# Designing a Nanobody Against a Thermococcaceae DUF2283 Protein

The most distinctive residue of this site is a glutamate on a target strand, an acid with greasy and aromatic neighbours. A binder has to answer its negative charge while also covering the nonpolar surface around it. The target is a DUF2283 domain-containing protein from Thermococcaceae, and the binder is a nanobody, which reaches it mainly through three loops, CDR1, CDR2 and CDR3. Every structure and every binding effect described here was computed, not measured.

Target sequence: MERSVRGIQPIDYDPVGDSLFVSVPNRKYEYSIMVGDDLILDFGRIPPGEKQTIVGFELLNASEKFGIDRHLLKNIRRLHAEITIDEKTVKLKLSLVISHRRKERERSKVLEVANLGVPPMVSSINI

Starting nanobody: DVQLVESGGGLVQPGGSLRLSCAASESLLNIPRLAWYRQGPGEQRELVAVIYFNGKIGYADSVKGRFTISRDNAKNMVYLLMSNLRPEDTAVYYCNRRYYDPWGQGTQVTVSS

Modelled complex:
């Protein structure tokens, strides 16, 4: 019996904080780092892998960043994120597919902030 | 391994006030986000209030203007001051870093005349 993980929504937009939360299914969470003012990176492991990697993130002020009303952000159908961390920067490339009035719309955003101590890595999340 | 312990719940009359406390086992400076959630009888858990390390705060519409979230970094405490309480605020209240992290036992708030 399996269930350390219950009712997970891998894409969870919260209008209370205007935050877009994304989590890799079946991850073992370890800790978070806030990067700049608007990005929280979650670190952990994705079984059966034992290497520490990015297992999720939270993007603040999401409606402003995408120029989309908060109620539309509750309707994300698919999401692709690429996170590139090098010595000087943390870069998030985020693409959303949003359903509205039976039409799908695609929106993309690149966020780039200074790296103040996160180890270099590349990660992608598709949901 | 961060432990979060809720306290301060109780029985209160409508219109009354309570202050809930969330004690963290490590420095709040290492915790980018803390939030209060609640779960009423037969209901799903819902986000009530959130506070971020950078000072950003959010409230659910159902509690805006009545509840105040705050943090005390020196004491490693996050608080939820609840005012003008209503019967629909009756729930077990939880604090958590992330919606998907393991939940504590919570603290019961009962608003009844």
């Amino acid at each position: 019996m399996e269930r350390s993980v219950r009712g997970i929504q891998p894409i969870d937009y919260d209008p209370v904080g205007d935050s877009l939360f994304v989590s890799v299914p079946n991850r073992k969470y370890e800790y978070s780092i806030m990067v700049g003012d608007d990005l929280i990176l979650d670190f952990g492991r994705i079984p059966p892998g034992e290497k520490q990697t990015i297992v999720g993130f939270e993007l603040l002020n999401a409606s402003e960043k995408f120029g989309i009303d908060r109620h539309l952000l509750k309707n994300i159908r698919r999401l692709h994120a690429e996170i590139t961390i090098d010595e000087k920067t943390v870069k998030l490339k985020l693409s959303l597919v949003i359903s509205h009035r039976r039409k799908e719309r695609e929106r993309s955003k690149v966020l780039e902030v200074a790296n103040l101590g996160v180890p270099p890595m590349v990660s992608s999340i598709n949901i | 391994d961060v432990q979060l312990v809720e306290s301060g719940g109780g029985l209160v009359q409508p219109g009354g006030s309570l202050r809930l406390s969330c004690a963290a086992s490590e420095s709040l400076l290492n915790i980018p986000r803390l939030a209060w959630y609640r779960q009423g009888p037969g209901e799903q858990r819902e986000l009530v209030a959130v506070i971020y390390f950078n000072g950003k705060i959010g409230y659910a519409d159902s509690v805006k203007g009545r509840f105040t979230i705050s943090r005390d970094n020196a004491k490693n405490m996050v608080y939820l001051l609840m005012s003008n309480l209503r019967p629909e605020d009756t729930a077990v209240y939880y604090c958590n870093r992330r919606y998907y992290d393991p939940w504590g036992q919570g603290t019961q708030v009962t608003v009844s005349s």

Residues are numbered sequentially along each chain as shown, not by an antibody numbering scheme. The glutamate is the target's Glu58. In the starting model, the binder's Arg33 (CDR1) and Arg98 (CDR3) formed salt bridges with it, and the binder's Tyr52 (CDR2) made a hydrogen bond to it. At each step, replacements were made in the parent, meaning the best design so far.

## P32W + K56I

The binder's Pro32, in CDR1, lay against the target's Ser32 and Ile40. Its Lys56, in CDR2, hydrogen-bonded to the backbone of the target's Gly17 and to Asn61.

Computed for P32W + K56I: weaker predicted binding to the target. The parent was kept. Trp32 held the old contacts and added a hydrogen bond to Glu58, but Ile56 touched only Leu60, and the binder's Tyr52 lost its contacts with Ile40 and its packing against Glu58. One likely factor is that isoleucine, being nonpolar, could not replace lysine's hydrogen bonds.

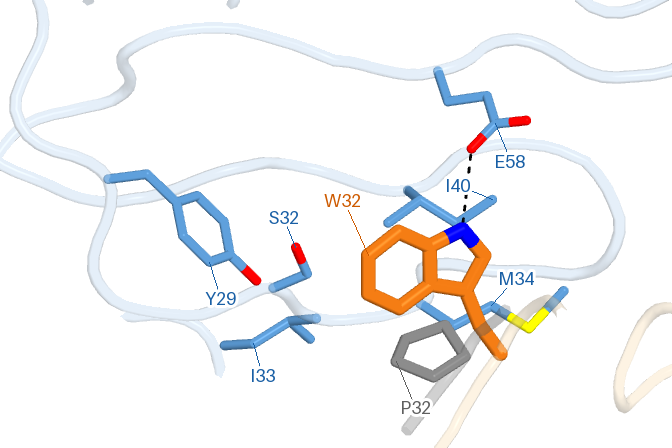
P32W in close-up, with the old side chain in gray, the new one in orange and target residues, including Ser32, Ile40 and Glu58, in blue. These views use one predicted model apiece and draw its polar contacts as dashes; only those that persist from model to model count as bonds in the text.

## R97K + R98L

Both replacements fell in CDR3. The binder's Arg97 lay against the target's Tyr29. Its neighbour Arg98 rested on Phe21 and formed salt bridges with Asp42 and Glu58.

Status of R97K + R98L: predicted affinity diminished versus the parent, which stayed in place. The binder shifted on the target. Lys97 made only slight contact with Tyr29, and Leu98 had no lasting contact at all. Tyr99 gained a hydrogen bond to the target's Arg6, while Lys56 lost its bond to the Gly17 backbone. Leucine has no charge, so the loss of two salt bridges probably mattered.

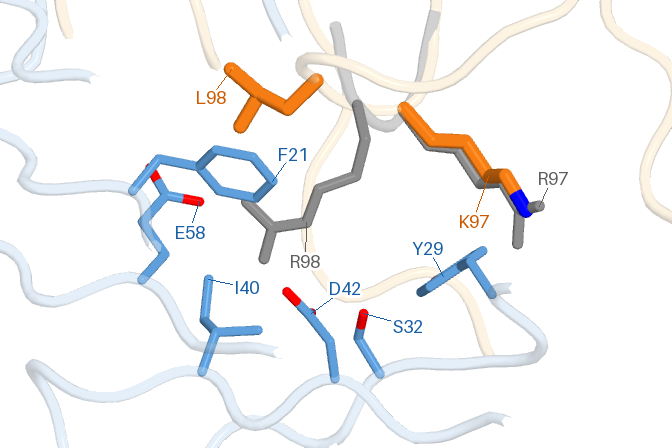
R97K and R98L beside the target's Phe21, Tyr29, Asp42 and Glu58.

## Y52H + K56Y

In CDR2, the binder's Tyr52 lay against the target's Ile40, Glu58 and Leu60 and hydrogen-bonded to Glu58. Lys56 still bonded to the Gly17 backbone and to Asn61.

By this prediction, the Y52H + K56Y variant may well bind the target far less tightly than the parent, which was retained. The model could not place the variant reliably, so there are no new contacts to interpret. Histidine offers a smaller aromatic surface than tyrosine, which may have contributed.

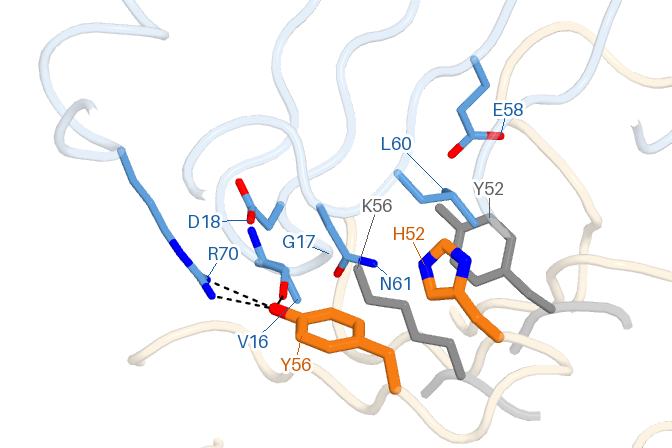
Y52H and K56Y near the target's Gly17, Glu58, Leu60 and Asn61.

## P32F + R97L

The binder's Pro32 again started against the target's Ser32 and Ile40, and Arg97 against Tyr29.

The P32F + R97L change was predicted to be about neutral for binding, and the parent was not replaced. Phe32 reached Ser32, Ile33, Met34 and Ile40, whereas Leu97 lost lasting contact with the target. Elsewhere, the binder's Trp103 came to rest on Arg6, but Tyr52 let go of Ile40 and Arg98 let go of Phe21. The wider nonpolar contact of phenylalanine was perhaps offset by these losses.

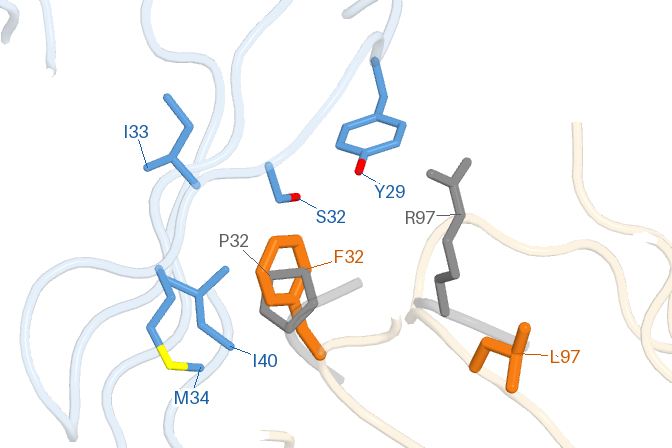
P32F and R97L with the target's Tyr29, Ser32, Ile33, Met34 and Ile40.

## F53L + D101P

The binder's Phe53, in CDR2, had no lasting contact with the target. Asp101, in CDR3, made a slight one with Tyr29.

Computed for F53L + D101P: tighter predicted binding to the target. This variant became the new parent. Leu53 brushed Met34 and Pro101 brushed Ile8, both weak contacts. The larger changes followed a shift of the whole binder: Arg33 gained packing on Ile40 and a salt bridge with Asp42, and Tyr52 gained contact with Met34. The added charge pairing is a plausible source of the gain, though the two replacements cannot be credited separately.

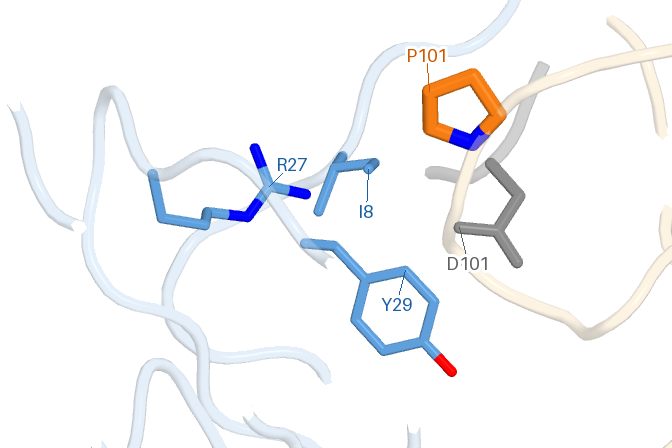
D101P near the target's Ile8, Arg27 and Tyr29.

## L53Y + R98P

The binder's Leu53 had only its slight contact with the target's Met34. Arg98, after the shift, formed salt bridges with Asp14 and Glu58.

Status of L53Y + R98P: predicted affinity greatly diminished versus the parent, which was carried on unchanged. The variant had no dependable placement on the target. Proline carries no charge and could not have paired with either acid, which is the likeliest part of the explanation.

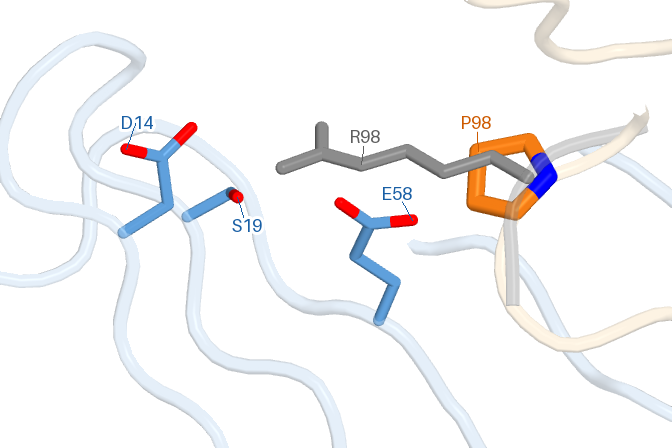
R98P near the target's Asp14, Ser19 and Glu58.

## N54D + Y100H

The binder's Asn54, in CDR2, rested on the target's Met34 and hydrogen-bonded to the backbone of Asp37. Tyr100, in CDR3, touched Phe21, Arg27, Tyr29 and Asp42, with a hydrogen bond to Asp42.

Going by the prediction, the N54D + Y100H variant may well bind the target much less tightly than the parent, which remained in use. Again the model gave no trustworthy placement. Asp54 would bring a negative charge near the target's acidic Asp37, a possible source of repulsion.

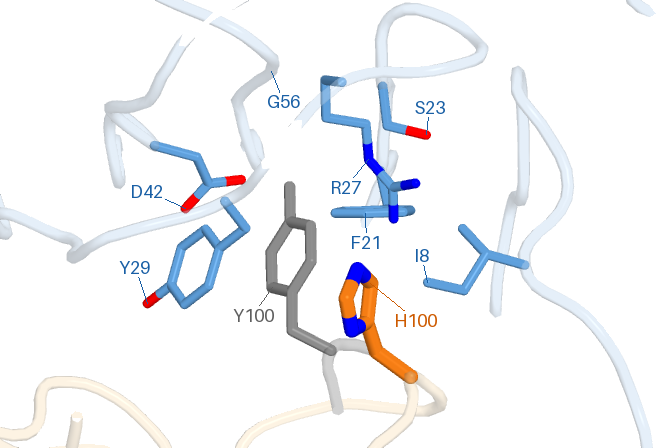
Y100H laid onto the earlier design's pose, near the target's Phe21, Arg27, Tyr29 and Asp42.

## R33K + R97K

The binder's Arg33 lay against the target's Ile40 and formed salt bridges with Asp42 and Glu58. Arg97 rested on Tyr29.

The R33K + R97K change was predicted to hurt binding badly, and the parent stood. Lys33 kept the salt bridge with Glu58 but lost both Asp42 and Ile40, while Lys97 only grazed Tyr29. Arg98 picked up a salt bridge with Asp42, and Tyr100 exchanged its packing on Asp42 for a hydrogen bond to Arg27. Lysine keeps the positive charge, but here it paired with one acid where arginine had paired with two, which may account for some of the loss.

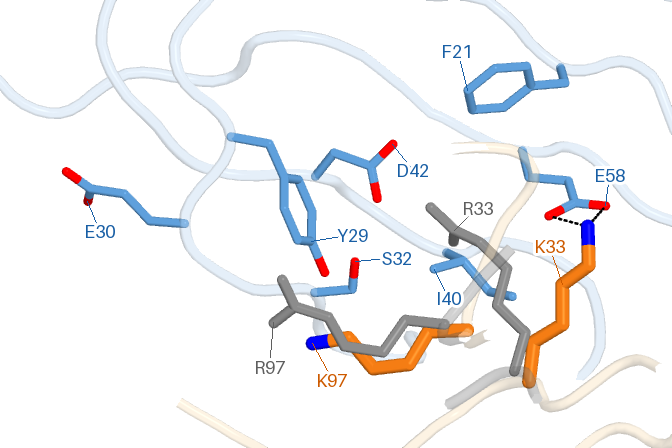
R33K and R97K near the target's Tyr29, Ile40, Asp42 and Glu58.

## Y52V + R97K

The binder's Tyr52 now covered the target's Met34, Ile40, Glu58 and Leu60 and hydrogen-bonded to Glu58. Arg97 lay on Tyr29.

Computed for Y52V + R97K: far weaker predicted binding to the target. The parent was not displaced. Val52 touched only Met34 and Leu60. Lys97 stayed on Tyr29 and even gained a hydrogen bond to it. The binder shifted, and Arg98 traded its salt bridge with Glu58 for one with Asp42; Arg33 lost its own pairing with Asp42. Tyr100 gained Ile8 but lost its hydrogen bond to Asp42. Valine is smaller than tyrosine and has no hydroxyl, a likely contributor.

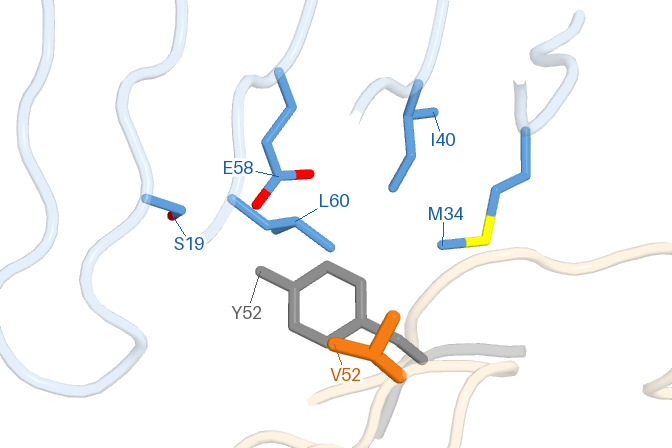
Y52V near the target's Met34, Ile40, Glu58 and Leu60.

## P32R + Y52F

The binder's Pro32 had come to touch the target's Ser32, Ile33, Met34 and Ile40. Tyr52 kept its broad contacts and its hydrogen bond to Glu58.

Status of P32R + Y52F: predicted affinity far below that of the parent, which was kept. Neither new side chain could be placed with confidence. Phenylalanine resembles tyrosine but lacks the hydroxyl, so it could not supply the side-chain hydrogen bond to Glu58. Arg32 would also put a charge against a largely nonpolar patch, and the pair leaves the two effects unseparated.

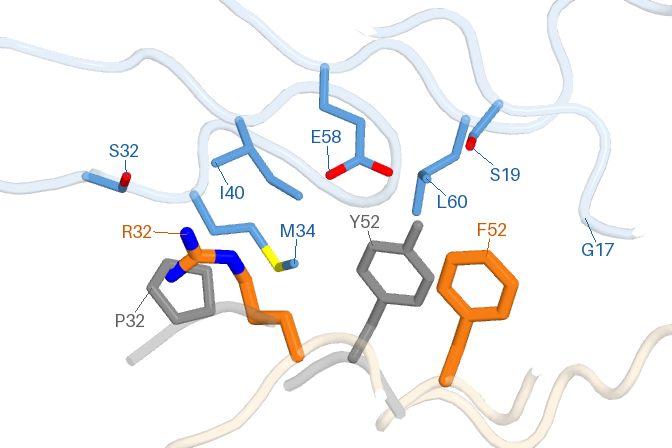
P32R and Y52F near the target's Ser32, Met34, Ile40, Glu58 and Leu60.

## Y99D + Y100E

In CDR3, the binder's Tyr99 lay against the target's Phe21 and Glu58, with a hydrogen bond to Glu58. Tyr100 touched Phe21, Arg27, Tyr29 and Asp42 and hydrogen-bonded to Asp42.

As predicted, the Y99D + Y100E variant may well bind the target more tightly than the parent, and it took over that role. Asp99 had no lasting contact, but Glu100 formed a salt bridge with Arg27. The binder shifted: Arg33 moved onto Phe21 and lost Ile40 and Asp42, Tyr52 gained a hydrogen bond to Ser19, and Arg98 exchanged its salt bridge with Glu58 for a hydrogen bond to Ser23. The new pairing of opposite charges at Arg27 probably helped.

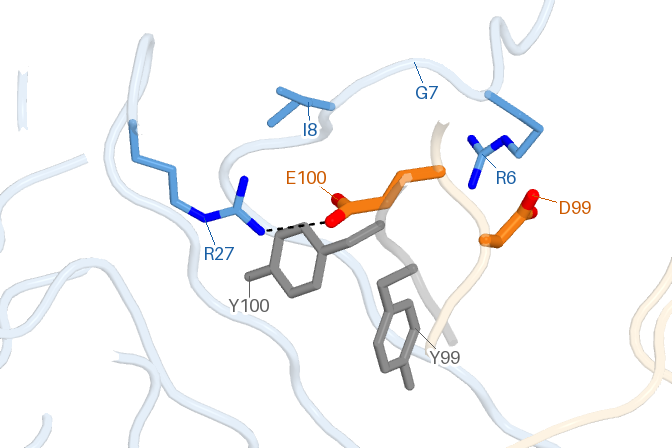
Y99D and Y100E, with the old binder laid onto the new pose, near the target's Arg6, Gly7, Ile8 and Arg27.

## G58L + R97K

The binder's Gly58, late in CDR2, made slight contact with the target's Val16. Arg97 lay on Tyr29.

The G58L + R97K change was predicted to be strongly harmful to binding, so the parent continued. Leu58 rested on Gly17, and Lys97 both touched and hydrogen-bonded to Tyr29. The binder shifted, however, costing Leu47 its contact with Val16 and Tyr52 its hydrogen bond to Ser19. Leucine's extra bulk may have forced the move.

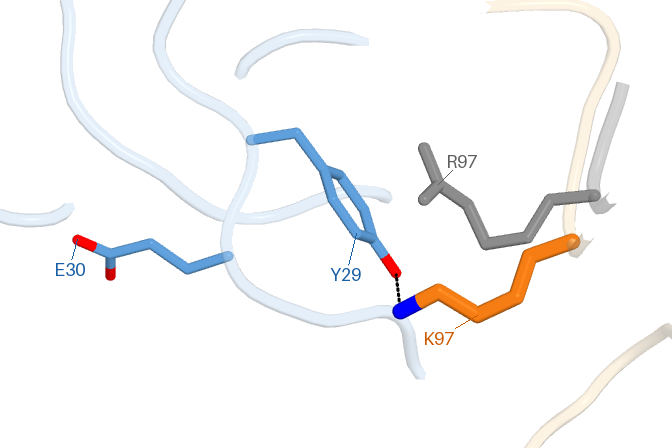
R97K near the target's Tyr29 and Glu30.

## N54S + K56R

The binder's Asn54 rested on the target's Met34 and bonded to the Asp37 backbone. Lys56 bonded to the Gly17 backbone and to Asn61.

Computed for N54S + K56R: much weaker predicted binding to the target. The parent held its place. Arg56 preserved both hydrogen bonds and added contact with Leu60. Ser54 kept Met34 but lost the bond to Asp37, and Tyr52 lost its bond to Ser19. Serine's shorter side chain is a reasonable explanation for the first loss, although the size of the predicted drop is not fully explained by the contacts.

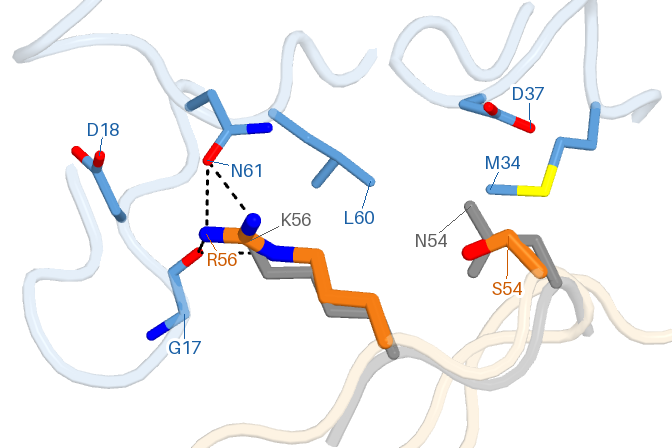
N54S and K56R near the target's Gly17, Met34, Asp37, Leu60 and Asn61.

## R97Y + P101E

The binder's Arg97 lay on the target's Tyr29, and Pro101 had a slight contact with Arg6.

Status of R97Y + P101E: predicted affinity diminished versus the parent, which was retained. Tyr97 still covered Tyr29, but Glu101 found no lasting partner. After a shift, Arg98 moved onto Tyr29 and gave up Phe21 and its hydrogen bond to Ser23. The binder's Asp99 also came close to the target's Asp12, and that meeting of like charges was probably unfavourable.

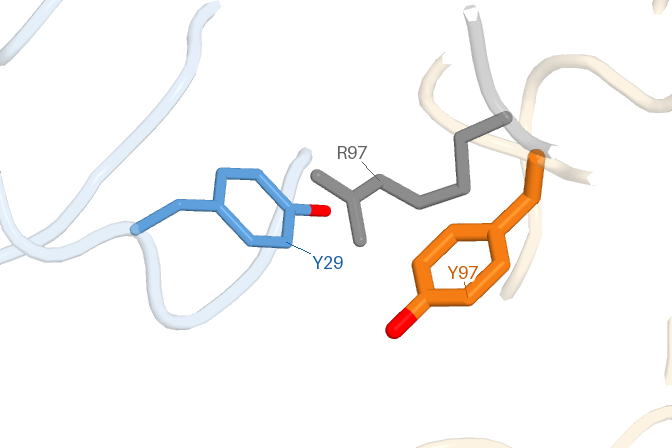
R97Y beside the target's Tyr29.

## I31L + L34M

Both replacements were in CDR1, and neither the binder's Ile31 nor its Leu34 had lasting contact with the target.

On this prediction, the I31L + L34M variant may well bind the target more tightly than the parent, and it became the new one. Leu31 merely brushed Tyr29, and Met34 of the binder still touched nothing. The gains lay nearby: Asn30 settled on Tyr31 and formed a backbone-to-backbone hydrogen bond with Ser32, and the backbone of Asp99 bonded to Arg6. Tyr52 lost its contact with the target's Met34. The effect was presumably indirect, and the contacts do not show which replacement produced it.

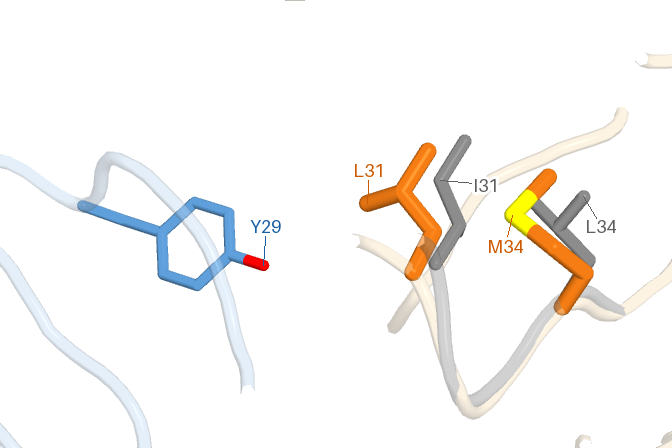
I31L and L34M near the target's Tyr29.

## N30H + R97I

The binder's Asn30 lay on the target's Tyr31 and shared the backbone hydrogen bond with Ser32. Arg97 touched Tyr29 and formed a salt bridge with Asp42, though it also sat near the like-charged Arg27.

The N30H + R97I change was predicted to hurt binding severely, leaving the parent as it was. His30 kept the backbone bond but lost Tyr31. Ile97 kept Tyr29 but, being uncharged, could not pair with Asp42, a likely part of the cost. Tyr52 lost Ser19, Asp99 lost its backbone bond to Arg6, and Pro101 lost Gly7.

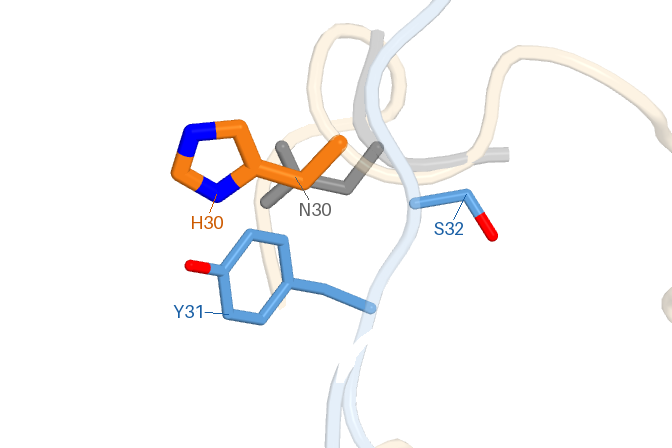
N30H near the target's Tyr31 and Ser32.

## P32R + E100F

The binder's Pro32 touched the target's Ser32, Ile33, Met34 and Ile40. Glu100 rested on Ile8 and formed its salt bridge with Arg27.

Computed for P32R + E100F: far weaker predicted binding to the target. The parent went forward unchanged. The model offered no reliable placement for either new side chain. Phenylalanine cannot form a salt bridge with Arg27, which may explain part of the result.

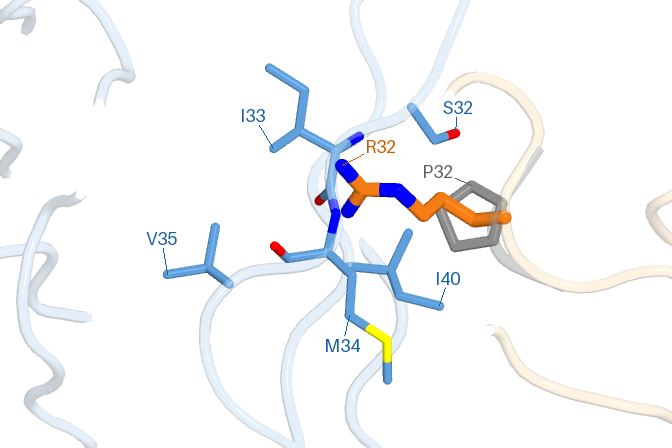
P32R laid onto the earlier design's pose, near the target's Ser32, Ile33, Met34 and Ile40.

## R33K + P101T

The binder's Arg33 formed salt bridges with the target's Asp14 and Glu58 and lay on Phe21. Pro101 rested on Arg6 and Gly7.

Status of R33K + P101T: predicted affinity sharply diminished versus the parent, which was kept. Lys33 held Glu58 but lost Asp14 and Phe21, and Thr101 had no lasting contact. Asn30 lost Tyr31, Pro32 lost Ile33, and Tyr52 lost its packing on Glu58. As in the earlier lysine variant, one acid was paired where arginine had paired with two, a probable contributor.

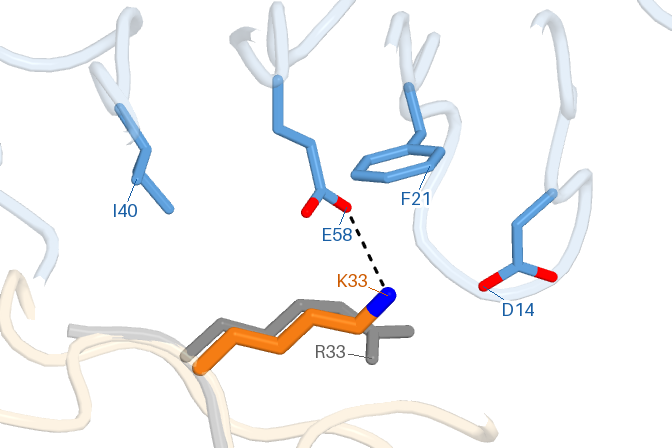
R33K near the target's Asp14, Phe21, Ile40 and Glu58.

## V50W + Y52F

The binder's Val50, in CDR2, made slight contact with the target's Gly17. Tyr52 hydrogen-bonded to Ser19 and Glu58 and covered Ile40, Glu58 and Leu60.

From the prediction, the V50W + Y52F variant may well bind the target far less tightly than the parent, which was not replaced. No dependable placement emerged. Tryptophan is much larger than valine and may not have fitted where Val50 sat, but the missing tyrosine hydroxyl could equally have contributed.

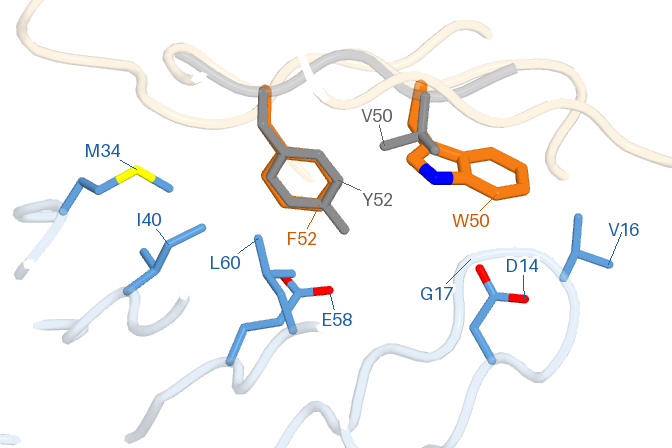
V50W and Y52F near the target's Val16, Gly17, Ile40, Glu58 and Leu60.

## The overall best design

The best design overall was the I31L + L34M variant, which also carried F53L, D101P, Y99D and Y100E. It was predicted to bind far better than the starting nanobody, with a confidently modelled interface.

Final nanobody: DVQLVESGGGLVQPGGSLRLSCAASESLLNLPRMAWYRQGPGEQRELVAVIYLNGKIGYADSVKGRFTISRDNAKNMVYLLMSNLRPEDTAVYYCNRRDEPPWGQGTQVTVSS

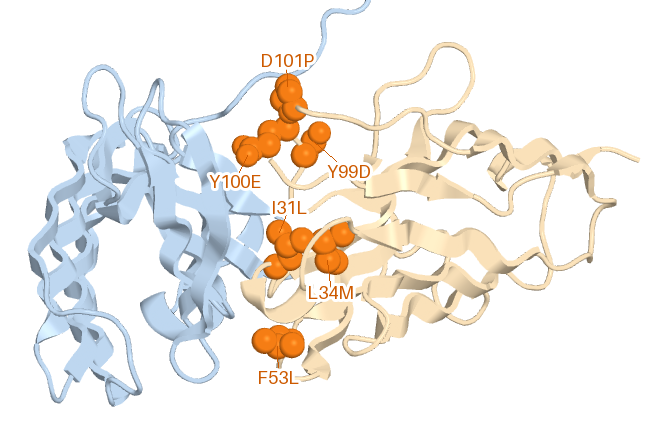
The whole final complex, with the target in pale blue, the binder in pale orange and the side chains that differ from the start as orange spheres.

## What this target wants from a binder

The predictions favor a binder that matches the target's charges without giving up its nonpolar contacts. At position 33, they favor arginine, which paired with Asp14 and Glu58 in the final model. Lysine fared far worse both times, though always with a second replacement. Position 98 also favored arginine over leucine or proline, even though its partners changed as the binder moved.

Position 52 wants tyrosine, which combines an aromatic face with a hydroxyl. Histidine, valine and phenylalanine all came with large predicted losses, but never alone. Position 32 suits a compact nonpolar residue: proline was kept, phenylalanine came out about even in its pair, tryptophan's pair was worse, and both arginine variants failed to settle.

In CDR2, asparagine at 54 and lysine at 56 supply hydrogen bonds to the Asp37 backbone, the Gly17 backbone and Asn61. Their replacements all came in losing pairs, yet arginine at 56 preserved its bonds, so its own effect is uncertain. Bulk at 50 or 58 is best treated with caution.

In CDR3, an acid at 100 suits Arg27, and the final model also pairs Asp99 with Arg6. Proline at 101 was favored over glutamate and threonine, again only in combination. Position 97 is less clear: arginine was kept, no replacement improved on it, and the leucine pair was about neutral early on, before the modelled salt bridge with Asp42 appeared.

The things to avoid are uncharged side chains where an acid needs a partner, positive charge against the patch around Met34 and Ile40, and like charges facing each other. The final model still leaves Arg97 and Arg98 near the target's Arg27, a reminder that even the favored design is a compromise.